Interviewer: This site is rich in arginine and lysine, spread over helices and loops, and a binder has to make close contact with it while competing with water for those charges. The target is UPF0251 protein C0604_06870 from Clostridia, possibly one domain of it.

Its sequence is: MPRPVKWRRIAQMPDHRYFTPEGVEGKSLDENILKIEELESIRLKDLEGLDQESCATAMRVSRQTFQRIYNAAKIKVADSLINGKAIRIQGGNYTRNICLLVCENCGYEWENKVENLKEMESVRCPECGDERVDCDRRFEQDYRENPPERPGMGRGRGPGMGRGRNRRNR

The starting minibinder, 86 residues long, is: QPHFLLTEISLSEFLEMTEYYYLDDLEEVVADQWKAAGGMSDEEEQVHLQFFLAIEDENYSEEELEAKFEFLKAALARAQAEKAAQ

Predicted starting complex, target first:
């Protein structure tokens, strides 16, 4: 059974996903895989200049989880720079936005990634089964302006729950 | 939300929980216990991060992971005892 994986919110997807040392074309290179959320942590902390708590809030993770992601990212970048390895940006468990959902019948609240919600024909409350479910529109607008390149994964079986469907066990 | 005390569980019990709970949430439970005990030293924090990274990446020998786990349990127990003596 794959380990449950929590989504990280990503404000920007990278335009460039592969970096190599100069003068090594055609050679086999060792690579570091920098996850999408690992790149985002560097962007927030080192380019946007946010403190750790603000970075964690932006990614919708705890400060400790942010610190773990960021520490791994920095080690990978340093290793590539020092030891001449390529950096390939791919993988991770992420979403452009997390939608807060509330059941209008029973008041139950949960989260799902907007990519999953776009794939569903209907959303039901996981607690009572009622169809009267509302989504916080603030996050829906961000999704429309920055849609994912493909629908969220999900396995096509019961992926309407807030447990990040069909995650990659990387 | 998972509930456990780091000082009272085995590594195998912790790893079993990683099949049911998000690792991030389990890490937060541990971090809250450290906060209540007065925080981690720099060394304790490095071992903490390495422990959770190893699990997330599935990159560890059982021996190495057990060593980190026991280090963290002992360190947290000491921090709790020192705080209780204040």
């Amino acid at each position: 059974m794959p380990r449950p994986v929590k989504w990280r919110r990503i404000a920007q997807m990278p335009d460039h996903r592969y970096f190599t040392p100069e003068g090594v074309e055609g050679k086999s290179l060792d690579e570091n895989i920098l996850k999408i959320e690992e790149l985002e942590s560097i962007r927030l902390k080192d380019l946007e200049g946010l403190d750790q708590e603000s970075c964690a809030t932006a990614m919708r993770v705890s400060r400790q989880t942010f610190q773990r992601i960021y520490n791994a990212a920095k080690i990978k970048v340093a290793d590539s720079l020092i030891n001449g390895k390529a950096i390939r940006i791919q993988g991770g468990n992420y979403t452009r936005n997390i939608c807060l959902l509330v059941c209008e019948n029973c008041g139950y609240e949960w989260e799902n990634k907007v990519e999953n919600l776009k794939e569903m024909e209907s959303v039901r409350c996981p607690e009572c089964g009622d169809e009267r479910v509302d989504c916080d529109r603030r996050f829906e607008q961000d999704y429309r302006e920055n849609p994912p390149e493909r629908p969220g994964m999900g396995r096509g079986r019961g992926p309407g729950m807030g447990r990040g469907r069909n995650r990659r066990n990387r | 939300q998972p509930h456990f005390l780091l000082t009272e569980i085995s590594l195998s019990e912790f790893l079993e929980m990683t099949e049911y709970y998000y690792l991030d949430d389990l890490e937060e439970v541990v971090a809250d216990q450290w906060k209540a005990a007065g925080g981690m030293s720099d060394e304790e924090e490095q071992v903490h991060l390495q422990f959770f990274l190893a699990i997330e990446d599935e990159n560890y020998s059982e021996e190495e992971l057990e060593a980190k786990f026991e280090f963290l349990k002992a360190a947290l127990a000491r921090a709790q005892a020192e705080k209780a003596a204040q």

Designer: Every structure and binding effect here is computed rather than measured. Each design is compared with the template, the best one so far.

Interviewer: What's the binding verdict on L49F?

Designer: Favorable, with stronger binding predicted. Leu49, in the binder's third helix, lies against the target's Gln67, Arg68 and Asn71. Phenylalanine gives up Gln67 but reaches Ala72 and Ile75, so its ring probably covers more nonpolar surface. L49F enters the template.

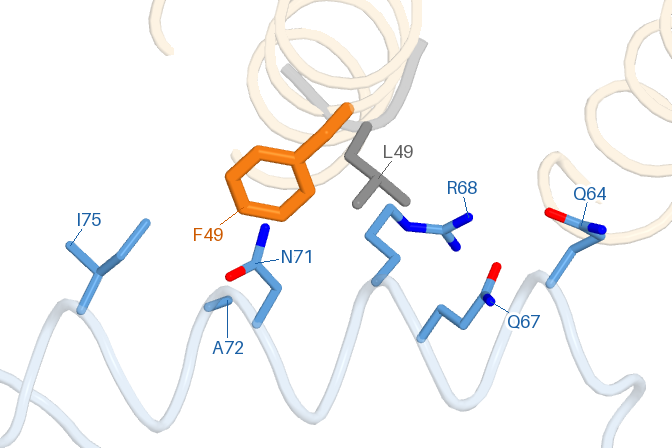
L49F near the target's Arg68, Asn71, Ala72 and Ile75, with the old side chain gray, the new one orange and target residues blue. These views use one predicted model apiece and draw its polar contacts as dashes; a bond that most other predictions lack is treated as absent in the text.

Interviewer: How does D24S affect binding strength?

Designer: Predicted strength falls sharply. Asp24, in the second helix, forms salt bridges with the target's Arg8 and Arg68 and touches Lys6 and Thr65. The serine design has no reliable bound arrangement, which suggests that the negative charge anchors the binder.

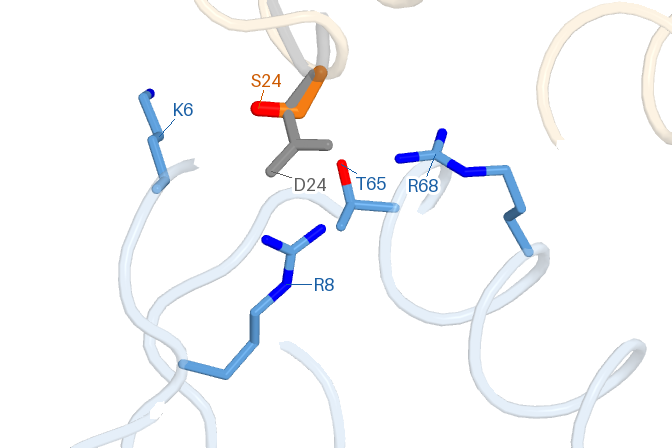
D24S laid onto the earlier design's pose, with target Lys6, Arg8, Thr65 and Arg68.

Interviewer: Is E27Y worse than the template?

Designer: Yes, far worse in the prediction. Glu27, on the same helix, touches the target's Gln64 and pairs with Arg68. Tyrosine only rests against that arginine, and a neutral ring apparently cannot replace the salt bridge.

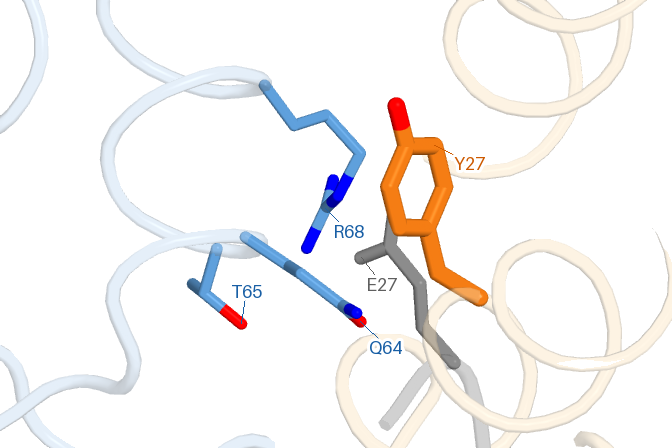
E27Y with target Gln64, Thr65 and Arg68.

Interviewer: Would Y20F be preferred?

Designer: No, neither is predicted to bind better. Either ring, in the first helix, just grazes the target's Pro4, so the hydroxyl seems dispensable.

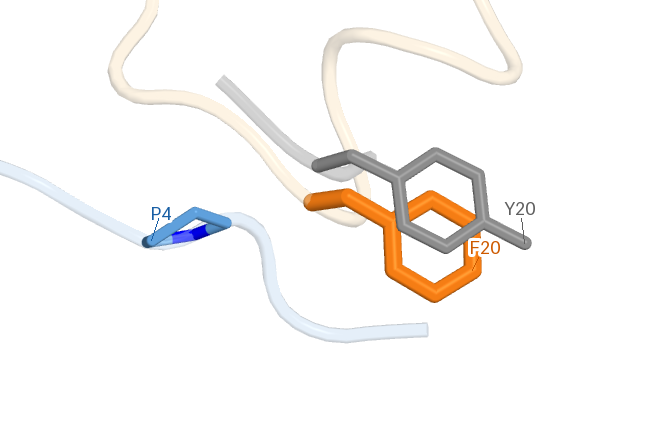
Y20F beside target Pro4.

Interviewer: What's the verdict on Y22F?

Designer: Unfavorable, with weaker binding expected. Tyr22 sits in a binder loop along the target's Pro4, Val5 and Lys6. Phenylalanine keeps those contacts, so they don't explain the loss. Tyrosine stays.

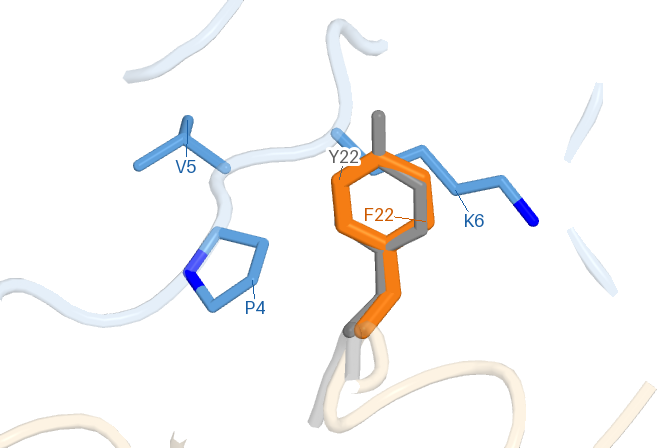
Y22F with target Pro4, Val5 and Lys6.

Interviewer: What does L53D do to binding?

Designer: Computed binding strengthens. Leu53, in the third helix, touches the target's Ala72, whereas aspartate lies against Arg68 and forms a salt bridge with it. The binder's Asp24 loses its own bridge to Arg68 and Phe49 leaves Ile75, but Leu23 gains a backbone hydrogen bond to target Pro4, and Glu27 one to Thr65. An acid seems to suit this spot beside the arginine, and L53D is carried forward.

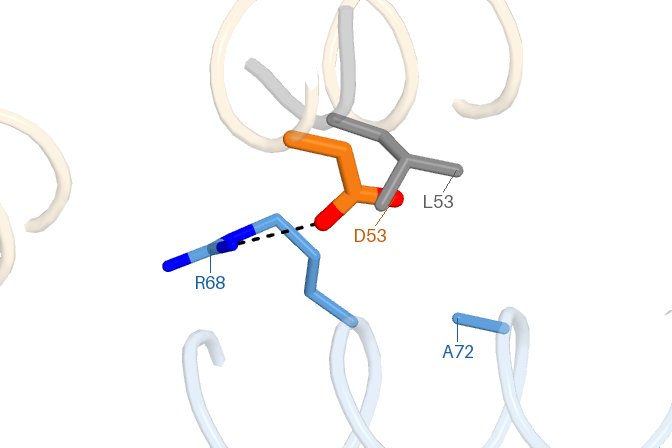
L53D with target Arg68 and Ala72.

Interviewer: Does Y21L bind worse than this template?

Designer: No, they're predicted to be comparable. Both side chains barely reach the target's Pro4 from this loop position, so probably little depends on the ring. The template is unchanged.

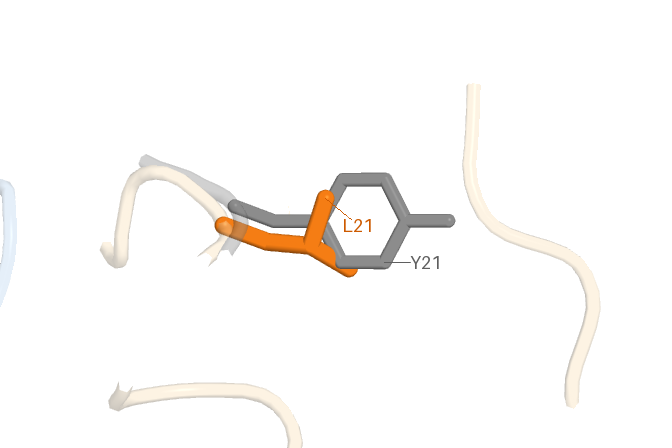
Y21L, with no target residue close enough to be drawn.

Interviewer: Would F49V+E56M be the better choice?

Designer: No, the template is expected to bind far better. Its Phe49 now covers the target's Gln67, Arg68 and Asn71, while Glu56, also in the third helix, bridges to Arg8, Lys35 and Arg68. With both replaced, no convincing complex emerges. Lost bulk and lost charge could each contribute, and this design can't separate them.

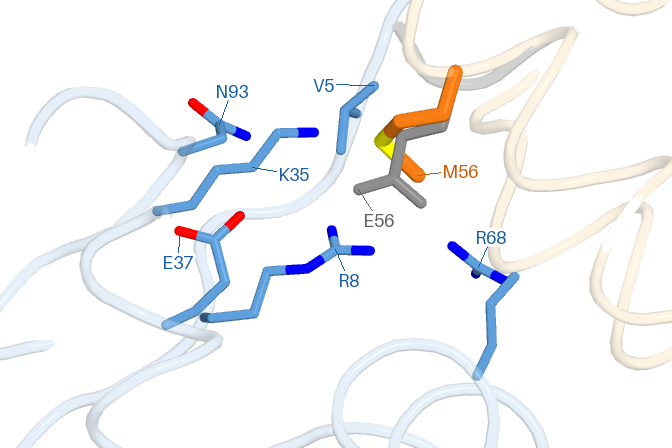
E56M with target Val5, Arg8, Lys35, Glu37 and Arg68.

Interviewer: And the verdict on Y20K+F49D?

Designer: No real change is predicted, so the template stands. Lys20 is as peripheral as the tyrosine. Asp49 loses the target's Gln67 but stays against Arg68 and hydrogen-bonds to Asn71. Polar contact may compensate for the ring, so position 49 apparently needn't be aromatic.

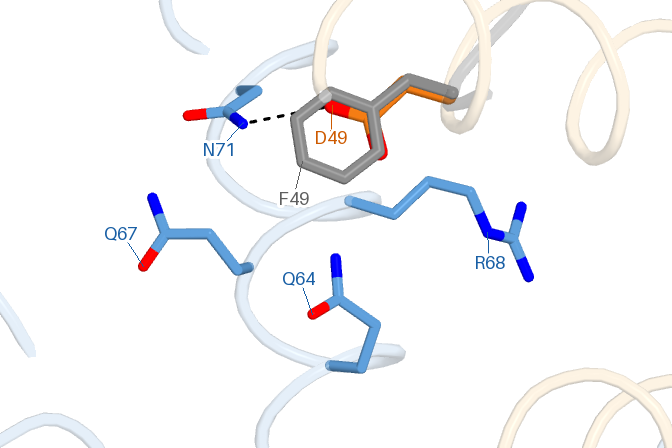
F49D with target Gln64, Gln67, Arg68 and Asn71.

Interviewer: What is the impact of Y20N?

Designer: Modelled binding is essentially unaffected. Asparagine makes no lasting contact with the target, but tyrosine offers only a glancing one with Pro4, so there is little to lose.

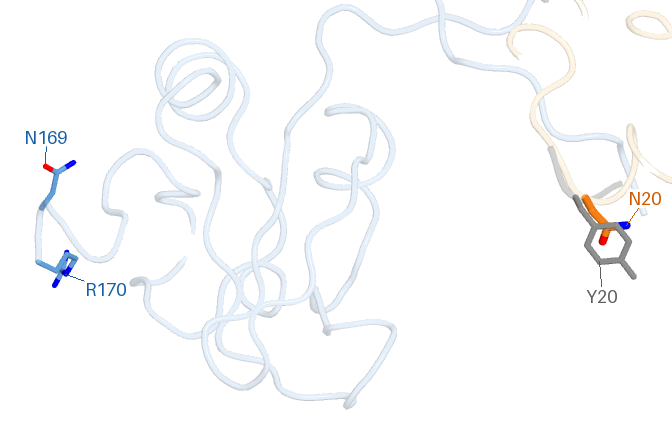
Y20N with target Asn169 and Arg170.

Interviewer: Is E19T+Y20S a step down?

Designer: No, the predictions are comparable. Both first-helix positions skim the target's Pro4 before and after, and neither Glu19's charge nor Tyr20's bulk appears necessary. Neither mutation is kept.

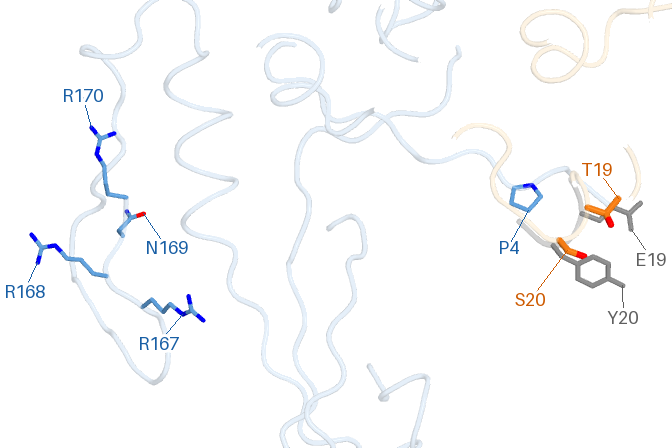
E19T+Y20S with target Pro4 and Arg167 through Arg170.

Interviewer: Would L23F+E56M engage the target better?

Designer: No, the template has the stronger predicted binding. Phe23, in the second helix, keeps leucine's hydrogen bond to the target's Pro4, which needs only backbone atoms. Met56 still touches Val5 but loses the bridges to Arg8, Lys35 and Arg68. That likely outweighs any relief from repulsion by target Glu37, although the methionine's effect isn't isolated.

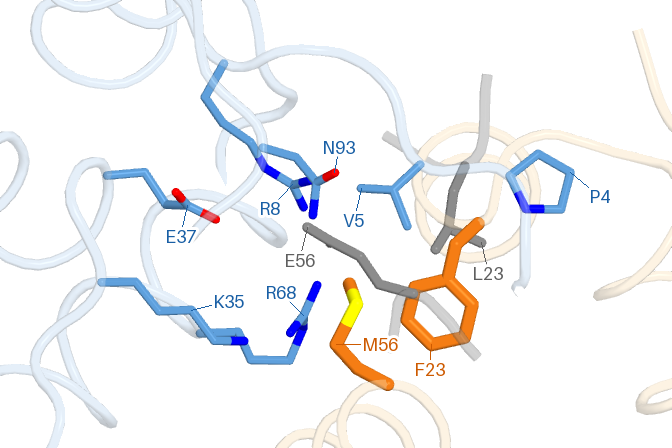
L23F+E56M with target Pro4, Val5, Arg8, Lys35 and Arg68.

Interviewer: Where do the predictions land on Y22P+F49L?

Designer: On much weaker binding. Pro22 still meets the target's Pro4, Val5 and Lys6, but loses a hydrogen bond that tyrosine makes to Arg163 in this template. The binder's Leu23 also loses its backbone bond to Pro4, perhaps because proline reshapes the loop. Leu49 gives up target Gln67 and undoes an earlier gain, so both mutations may contribute.

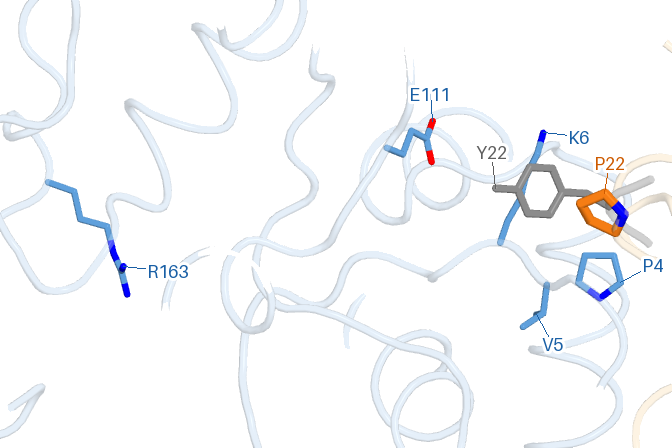
Y22P with target Pro4, Val5, Lys6 and Arg163.

Interviewer: How does E28I+H48L change binding strength?

Designer: It is predicted to increase. Glu28, in the second helix, hardly reaches the target's Ser62, while isoleucine settles against it. Position 48, in the third helix, only brushes Gln64 as either histidine or leucine. Closer packing at 28 is a plausible cause, but the credit belongs to the pair, and both join the template.

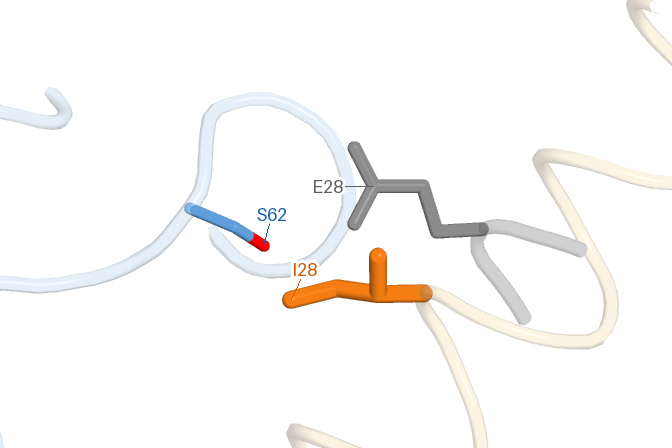
E28I beside target Ser62.

Interviewer: Is Y20R worse than that?

Designer: No, they're comparable in the model, and the template stands. Arginine, like tyrosine, only skirts the target's Pro4, presumably too far out for its charge to matter.

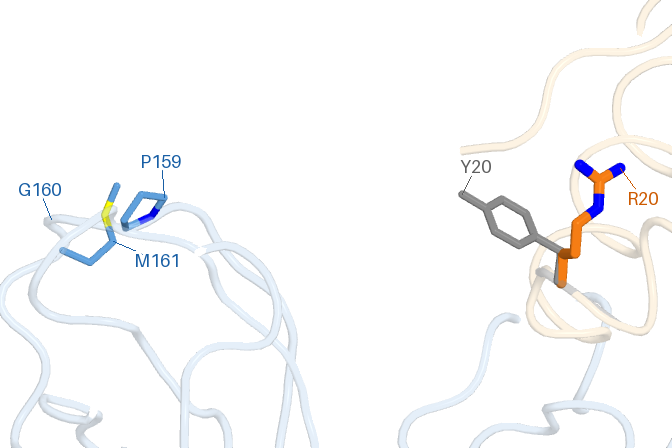
Y20R with target Pro159, Gly160 and Met161.

Interviewer: Would E56D be preferred?

Designer: No, the template is predicted to bind better. Aspartate keeps the bridges to the target's Lys35 and Arg68 but loses Arg8 and Val5. The binder's Leu23 and Asp24 also lose hydrogen bonds to the target backbone. The charge is the same, so glutamate's extra carbon of reach seems to matter.

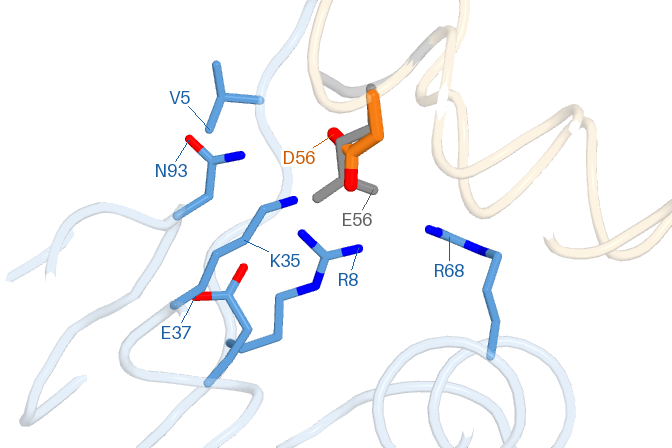
E56D with target Val5, Arg8, Lys35, Glu37 and Arg68.

Interviewer: Which design comes out best overall?

Designer: The one carrying E28I+H48L+L49F+L53D, which has a confidently modelled interface and is predicted to bind far better than the start.

Its sequence is: QPHFLLTEISLSEFLEMTEYYYLDDLEIVVADQWKAAGGMSDEEEQVLFQFFDAIEDENYSEEELEAKFEFLKAALARAQAEKAAQ

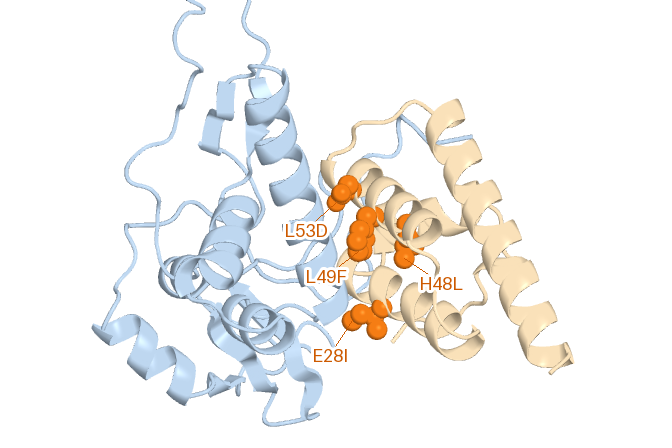
The whole final complex, with the target pale blue, the binder pale orange and side chains that differ from the start as orange spheres.

Interviewer: So what does this target want from a binder?

Designer: The predictions favor acids facing its basic residues: Asp24 toward Arg8, Glu27 and Asp53 toward Arg68, and the longer Glu56 spanning Arg8, Lys35 and Arg68. The binder's Asp25 and Asp57 add salt bridges, though neither is varied here.

Around those charges, they favor Tyr22 along the target's Pro4 to Lys6, with the backbone of binder Leu23 bonded to Pro4. Phenylalanine beats leucine at 49, though aspartate does comparably alongside Y20K, and Ile28 and Leu48 help as a pair. Binder positions 19 to 21 tolerate the substitutions tried and offer no gain. The predictions argue against removing the charge at 24, 27 or 56, shortening Glu56, or replacing Tyr22.